Antibody substitutions against a bacterial cupin

The target was a cupin from an Alphaproteobacteria bacterium, possibly one domain of the full protein.

Target sequence: MTEQEFRDLASRDGFAEPALVEWGAGLINEEHTHDFTARIYVLSGELKIVCADRTSICQVGDHDALDAGTPHTEYVGTEGVAFLAARKSG

Starting antibody Fv, numbered sequentially along each chain: VH: QVQLVQSGAEVRKPGASVTVSCKTSGYTYTNSYTVWVRQAPGQGLEWMGVIIDIVDFTYFAQKFKGRVTLTRDTSTSTVFMELSSLRSDDTAIYYCARNHRFEDGGTPQYAIAFWGQGTLVTVSS VL: DIVMTQSPLSLPVTPGEAASISCRSSQSLLNPGGPTKLDWYLQKPGQSPQLLIYLVSNRYTGVPHRFSGSGSGTEFTLKISRVEAEDVGVYYCMQRRSGMTFGQGTKVEIK

In silico complex, binder last:
């Protein structure tokens, strides 16, 4: 999936305009939830997302999605991560 | 009751390696992480690195990259810190500490709240 | 690496007086989508560090209400409203926004 394809699908599926998020190397966001559905597209670096039933390792060009209310933990790789985040109110 | 128990004091010569262990008891070894911090005599706290319980992830302070290795044995709830190519200025007390999940007002919170007793490593000729 | 700078480095106080310790980061500690990852520790003489304040302003379990934390972005403060003899030791701020970094420490002493 390309960045433009990600943006097009997010728009088609009713997500808000994707925003750039940059997180620093080695950041750990302990388990939490969001009240929105999220889609992400990684532009640089690496992000690990750990849920109860899966672990997702997202590198450049990878994408992932989380439904509203899904508990998850985020681990940022050693070079940091930059990603597009599209949100849809749940 | 959670306790972190570290291995005993070590004496090494310059150029050697040392391994310090940190065993957690009274705590479920899931979805948490362990950090290593040292303190040279009369000095402040200095973070060395972090290792995660359930994913293959380590991250090190730039100063220690290439000399520090963190490993874990989940069957014994033990984390190991190895420091190689020792020099006299590596003489310090080495602490392990763990991130802890606790309830505050019915909401899960997380903080690095459990600390080991410290392990003195002395590097001398 | 994010550098944490504490002020003052030495803080002699009279029992019953207030104390204030500042901590400044070389980069913003704002964490988009999450809480600001800035904690405070006390190391009493001869002891391991103990957690006082987590995520800027939250007192850890059992920490007296005379301790409070505040701040945002790059500027953070720990206050002790009324210093007691058992508060003696070295206070450290620590960021965990990117890696982890301690300030130099502030030694609090009774004069």
């Amino acid at each position: 999936m390309t960045e433009q394809e990600f943006r097009d699908l997010a728009s088609r599926d009713g997500f808000a305009e994707p925003a750039l998020v940059e997180w620093g190397a080695g950041l750990i966001n302990e388990e939490h939830t969001h009240d929105f559905t999220a889609r992400i597209y990684v532009l640089s670096g690496e992000l690990k997302i750990v849920c109860a039933d899966r672990t997702s390792i997202c590198q450049v060009g990878d994408h992932d999605a989380l439904d509203a209310g899904t508990p998850h933990t985020e681990y940022v790789g050693t070079e940091g991560v930059a990603f597009l985040a599209a949100r849809k109110s749940g | 009751q959670v306790q972190l128990v570290q291995s005993g004091a070590e004496v090494r010569k310059p150029g050697a390696s040392v391994t310090v262990s940190c065993k957690t008891s009274g705590y479920t070894y899931t979805n948490s992480y362990t950090v290593w911090v040292r303190q040279a005599p009369g000095q402040g706290l200095e973070w060395m690195g972090v290792i995660i319980d359930i994913v293959d992830f380590t991250y090190f302070a730039q100063k220690f990259k290439g000399r520090v290795t963190l490993t874990r044995d989940t069957s014994t709830s033990t984390v190991f810190m190895e420091l190689s190519s020792l020099r006299s200025d590596d003489t310090a007390i080495y602490y392990c500490a763990r991130n802890h999940r606790f309830e505050d007002g019915g909401t899960p919170q997380y903080a690095i709240a459990f600390w080991g007793q410290g392990t003195l490593v002395t590097v001398s000729s | 690496d994010i550098v944490m700078t504490q002020s003052p480095l030495s803080l002699p106080v009279t029992p019953g007086e207030a104390a204030s310790i500042s901590c400044r980061s070389s980069q913003s500690l704002l964490n988009p989508g999450g809480p600001t990852k800035l904690d405070w520790y006390l190391q009493k003489p001869g002891q391991s560090p103990q957690l006082l304040i987590y995520l800027v302003s939250n007192r850890y379990t059992g920490v007296p209400h005379r301790f409070s934390g505040s701040g945002s972005g790059t500027e953070f403060t720990l206050k002790i409203s009324r210093v007691e003899a058992e508060d003696v030791g070295v206070y450290y701020c620590m960021q965990r926004r990117s890696g982890m970094t301690f300030g130099q420490g502030t030694k609090v002493e009774i004069k």

All structures and binding effects described here were predicted by computer, and none was measured at the bench.

The first mutant combined light G33M and light R96K, and it ranked lower than the starting design. In CDR-L3, R96 had formed a salt bridge with target E30, whereas the shorter lysine only grazed it. The methionine in CDR-L1 reached target R87, but nearby light N31 and P32 lost their hydrogen bonds to target N29 and W23. Either substitution could have been responsible.

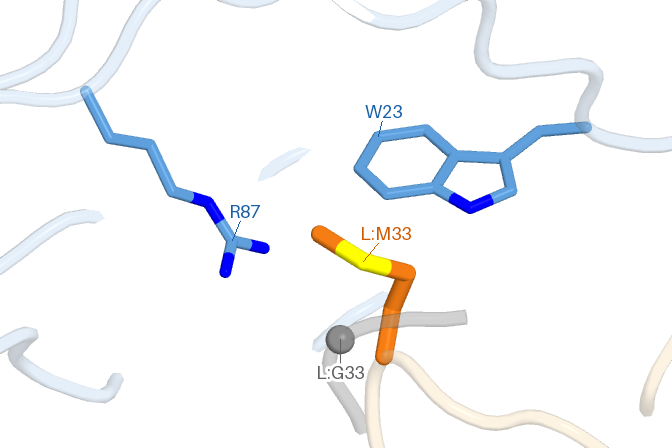
Light G33M near target W23 and R87, with the old side chain in gray, the new one in orange and target residues in blue, as in every close-up. In every panel, a dashed line is a polar contact in that particular model; the text counts only contacts that most of the models share.

Heavy I52Y with light S98R gave a predicted loss. The tyrosine in CDR-H2 kept isoleucine's contact with target Y75 and added I28, although heavy F57 came away from target V76. The arginine still lay against target G24 but lacked serine's hydrogen bond to the A25 backbone. The starting design remained the incumbent.

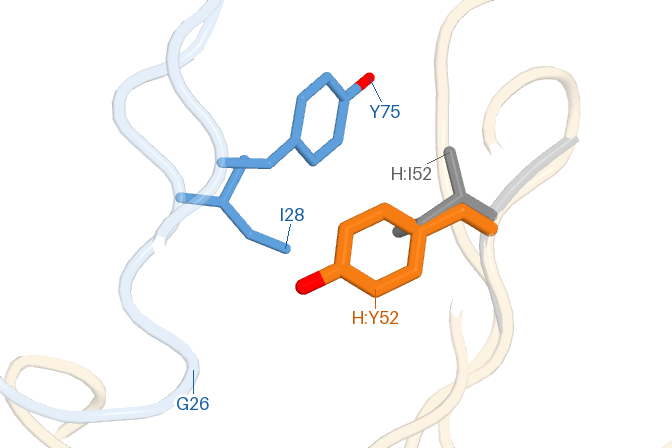
Heavy I52Y with target G26, I28 and Y75.

Heavy Y110E left predicted affinity about the same. This CDR-H3 tyrosine had rested on target E30 and E31, and glutamate kept only the E30 contact, bringing two negative charges together. New packing by heavy I52 and I54 may have offset the repulsion. The substitution was not kept.

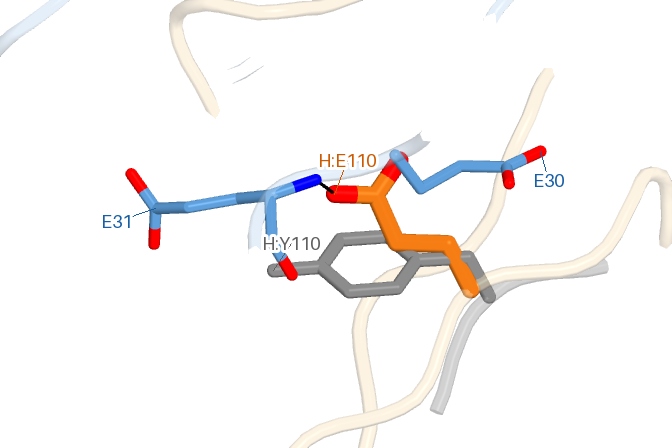
Heavy Y110E beside target E30 and E31.

Light P32E with light M100F produced a predicted gain. The glutamate preserved the backbone hydrogen bond that proline had made to target W23. The phenylalanine in CDR-L3 just brushed target I28, where methionine had made no steady contact, and light G99 lost its backbone hydrogen bond to target A25. These contacts did not explain the gain or show which substitution supplied it. Both entered the new incumbent.

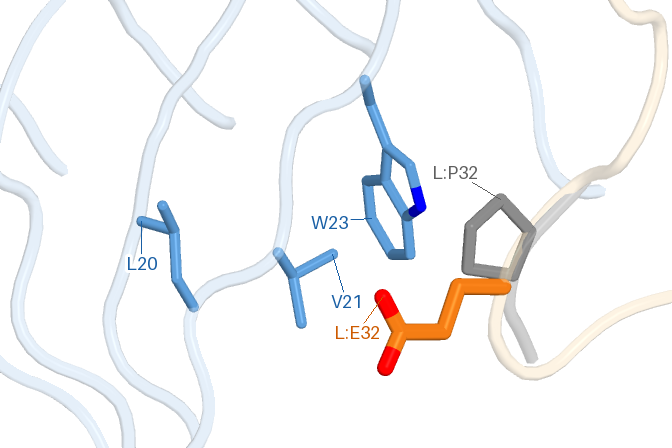
Light P32E with target L20, V21 and W23.

Predicted affinity fell with heavy Y33W and heavy Y59I. In CDR-H1, tryptophan stayed against target I28 but lost the hydrogen bond that Y33 had made to target E30. In CDR-H2, Y59 had covered target A25, G26 and T78, while isoleucine reached only G26. A new salt bridge between heavy K65 and target E79 was apparently too little compensation.

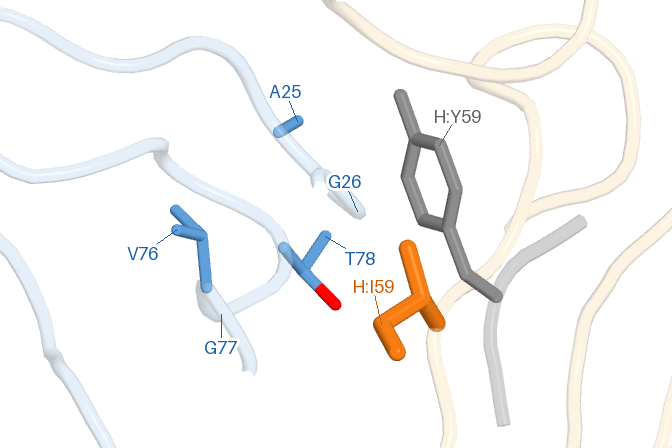
Heavy Y59I with target A25, G26, V76, G77 and T78.

Heavy N99Y was predicted to impair binding severely. The asparagine, at the base of CDR-H3, had only skimmed target E30, and the tyrosine made no steady target contact. So small a change in contacts did not account for the result, though the ring may have crowded the antibody's own loops.

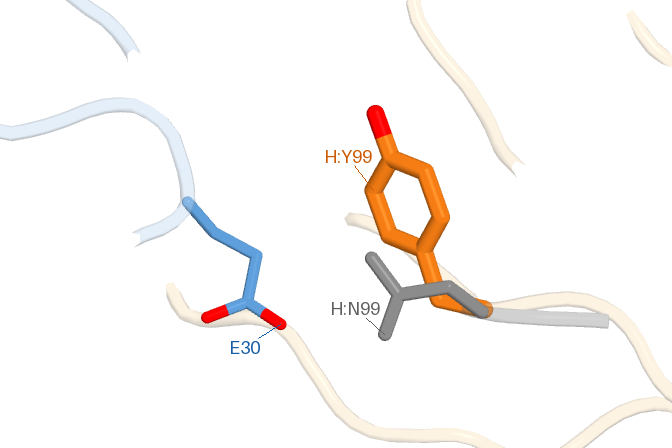
Heavy N99Y near target E30.

Light N31Q ranked about level with the incumbent. Glutamine kept the amide group and its hydrogen bond to target N29, and the longer side chain also leaned on target L27. That extra contact brought no clear benefit, so asparagine stayed.

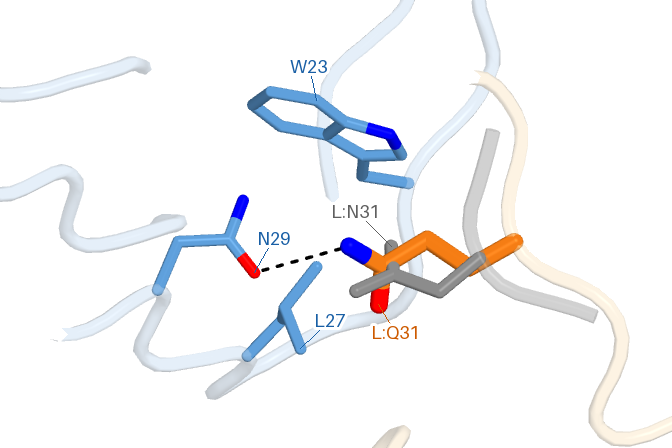
Light N31Q among target W23, L27 and N29.

A large predicted loss followed light S98F. Phenylalanine touched target G24 as serine had, but it had no hydroxyl to bond with the A25 backbone. Arginine had lost the same bond earlier, suggesting that this spot against the target's loop called for a small polar side chain.

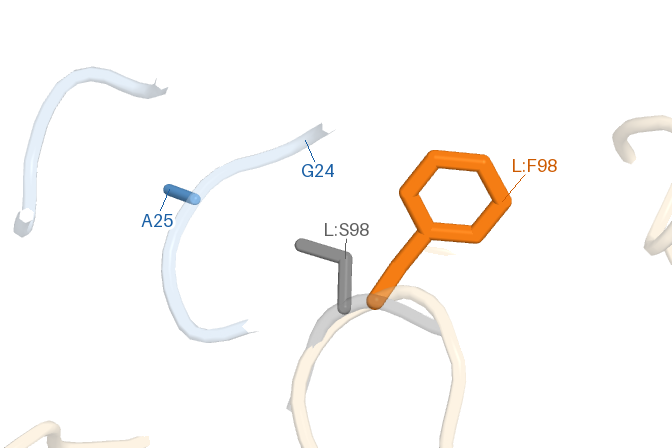
Light S98F against target G24 and A25.

Heavy I52F ranked far lower. Like the earlier tyrosine, phenylalanine contacted both target I28 and Y75. Meanwhile heavy Y33 stopped packing against target E30, and light K37 against target N29, although light G99 regained its bond to target A25. An aromatic ring here probably took up room that the surrounding interface needed.

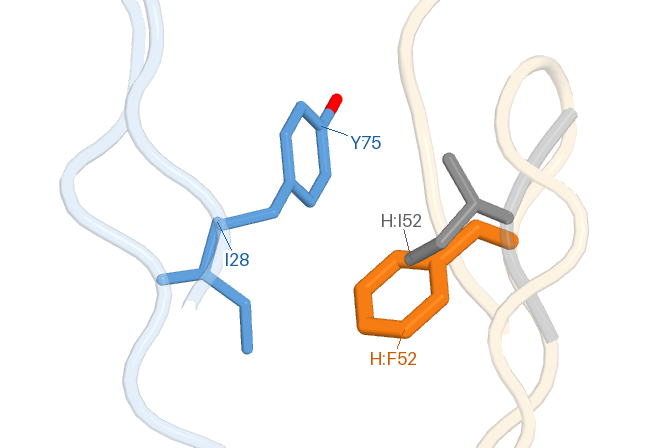
Heavy I52F with target I28 and Y75.

With heavy Y59N, predicted affinity fell sharply. Asparagine held on to target T78 but left A25 and G26 uncovered. Isoleucine had also reached only part of this patch, so the breadth of the tyrosine ring was the likely advantage: a flat face can lie close to a stretch of alanine and glycine.

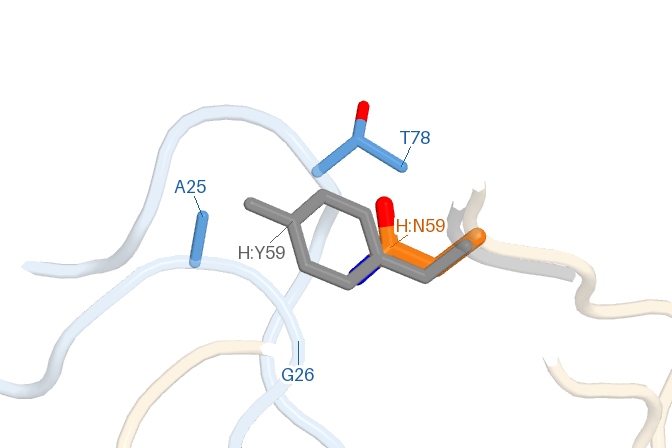
Heavy Y59N with target A25, G26 and T78.

Light R97Y was predicted to improve binding. The CDR-L3 arginine had made only glancing contact with target E22, G24 and L27. Tyrosine settled against W23, G24 and L27 and hydrogen-bonded to the backbone of E22 and G24, while light E32 gained contact with target V21. A rigid ring tipped with a hydroxyl plausibly suited this mix of nonpolar surface and exposed backbone better than a flexible charged chain. This mutant became the incumbent.

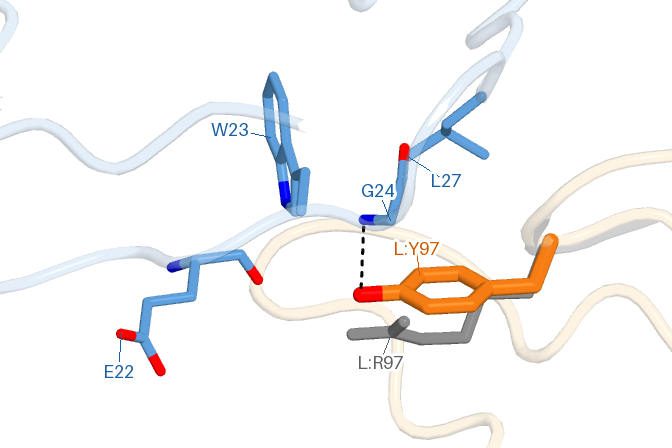
Light R97Y with target E22, W23, G24 and L27.

Pairing heavy F57I with light R96I brought a large predicted loss. In CDR-H2, isoleucine replaced faint contacts with target G26 and V76 by packing on K48 and Y75. On the light chain, isoleucine removed the salt bridge to target E30 and scarcely reached L27. Both mutants lacking R96 had now lost that bridge and ranked lower, which pointed to the arginine, though neither tested it alone.

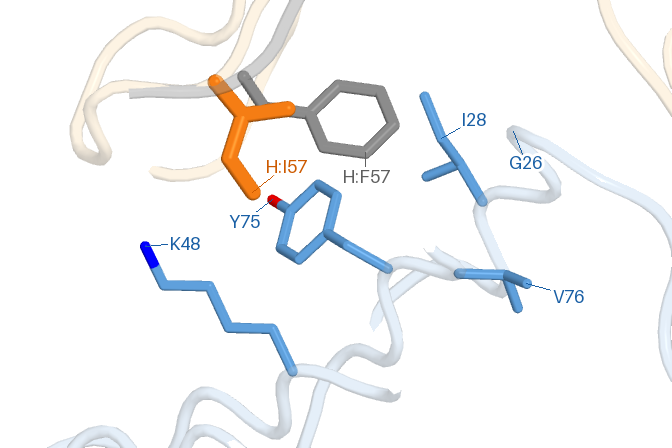
Heavy F57I among target G26, I28, K48, Y75 and V76.

Light N31D with light F100L also ranked far lower. In this incumbent, N31 hydrogen-bonded to target W23 and N29, and aspartate, lacking the amide's donor group, kept only the W23 bond. Leucine lost phenylalanine's slight contact with target I28. Light E32 also let go of target V21 and W23, and light Y97 of W23. Loosening along that strand may explain the loss, but the two substitutions could not be separated.

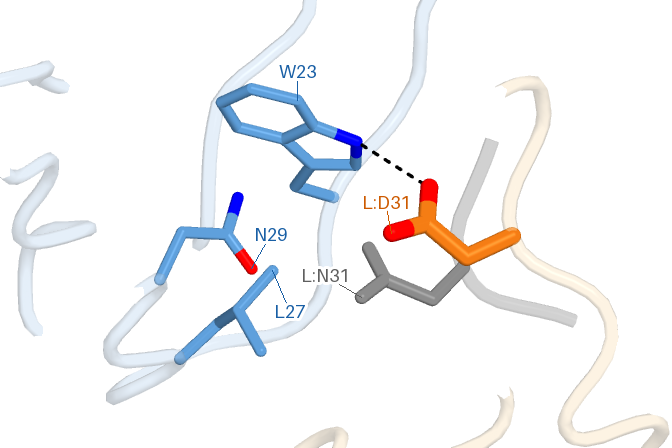
Light N31D with target W23, L27 and N29.

Heavy T107I made no appreciable difference to predicted binding. Neither threonine nor isoleucine at this CDR-H3 position touched the target steadily, so the added nonpolar surface presumably had nothing to work on. Threonine was retained.

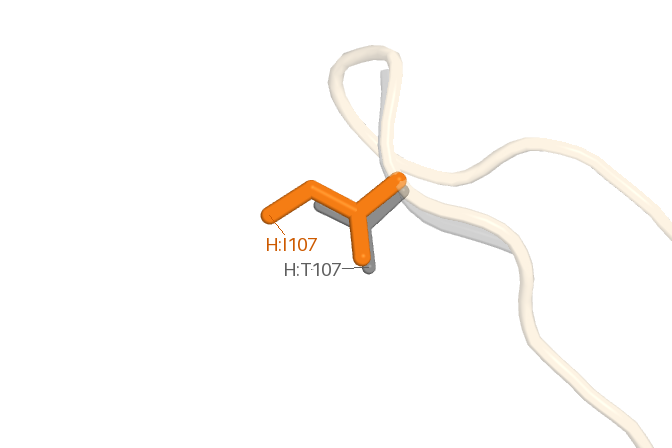
Heavy T107I, with no target residue close enough to be drawn.

Predicted affinity dropped steeply with heavy Y33W and heavy V50T. Tryptophan again kept the contact with target I28 and gave up the hydrogen bond to E30. In CDR-H2, the more polar threonine lost valine's marginal contact with target I28. The missing bond was common to both Y33W mutants and so a likely contributor, but each carried a second substitution.

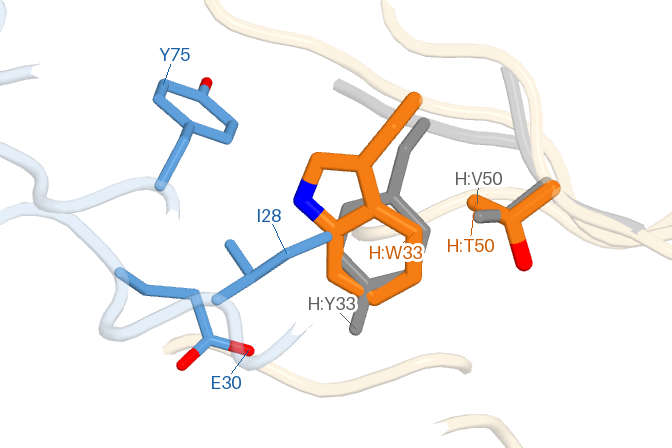
Heavy Y33W and heavy V50T with target I28, E30 and Y75.

Light N31Q, now tried in the incumbent carrying light Y97, again left the ranking essentially unchanged. Glutamine kept the hydrogen bond to target N29 and traded the one to W23 for packing on L27. Both amides thus held the N29 bond that aspartate had lost. Asparagine stayed in place.

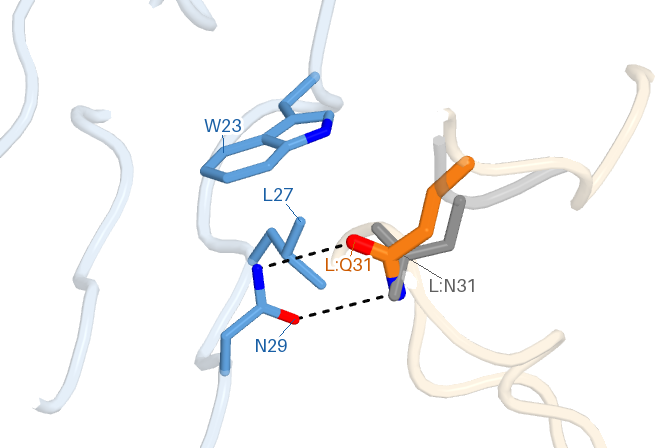
Light N31Q with target W23, L27 and N29.

Heavy I52A ranked higher than the incumbent and was kept. Isoleucine had by now been touching both target I28 and Y75, and alanine touched only Y75. Its neighbors gained contacts, heavy V55 with target V50 and heavy F57 with target I28. Given the predicted losses with aromatic rings here, a small side chain seemed to let CDR-H2 as a whole sit closer.

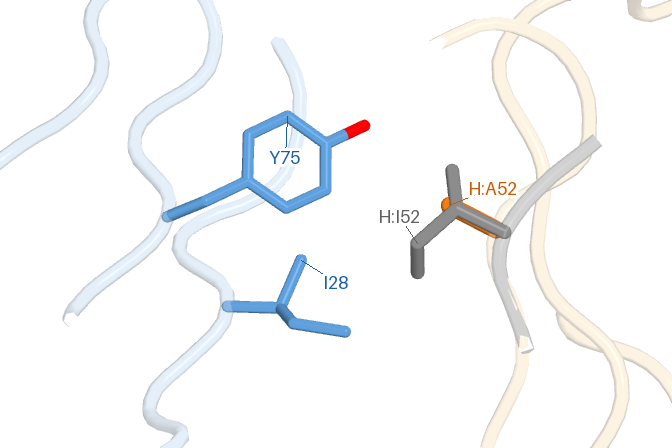
Heavy I52A with target I28 and Y75.

That mutant was the best overall, carrying heavy I52A and light P32E, R97Y and M100F. It ranked far higher than the starting design, and its interface was modelled with confidence, including a salt bridge between light E32 and target R87.

Final sequence: VH: QVQLVQSGAEVRKPGASVTVSCKTSGYTYTNSYTVWVRQAPGQGLEWMGVIADIVDFTYFAQKFKGRVTLTRDTSTSTVFMELSSLRSDDTAIYYCARNHRFEDGGTPQYAIAFWGQGTLVTVSS VL: DIVMTQSPLSLPVTPGEAASISCRSSQSLLNEGGPTKLDWYLQKPGQSPQLLIYLVSNRYTGVPHRFSGSGSGTEFTLKISRVEAEDVGVYYCMQRYSGFTFGQGTKVEIK

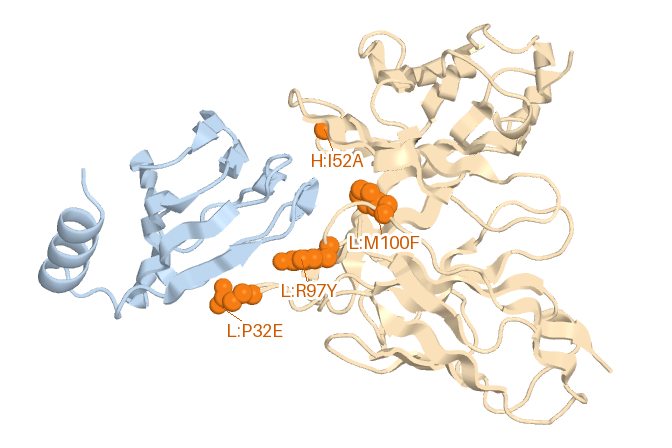
The final complex, with the target in pale blue, the antibody in pale orange and side chains that differ from the start as orange spheres.

Against this cupin, the predictions favor a binder that follows the target from V21 to E31. At target E30, they favor positive charges from light K37 and R96 and a tyrosine hydroxyl from heavy Y33. Along target E22 to L27, they favor side chains that pack while bonding to exposed backbone: tyrosine at light 97 and a small serine at light 98. An amide at light 31 suits target N29. Light E32 and F100 are favored as a pair, with their separate contributions unknown.

On the heavy side, the predictions favor a broad tyrosine at position 59 over target A25, G26 and T78, and alanine at 52, leaving room for heavy V55 and F57 around target Y75. Heavy 107 and 110 tolerated the substitutions tried without benefit. The changes to avoid are bulky rings at heavy 52, heavy 99 and light 98, a smaller side chain at heavy 59 and, less certainly, anything that strips target E30 of a partner.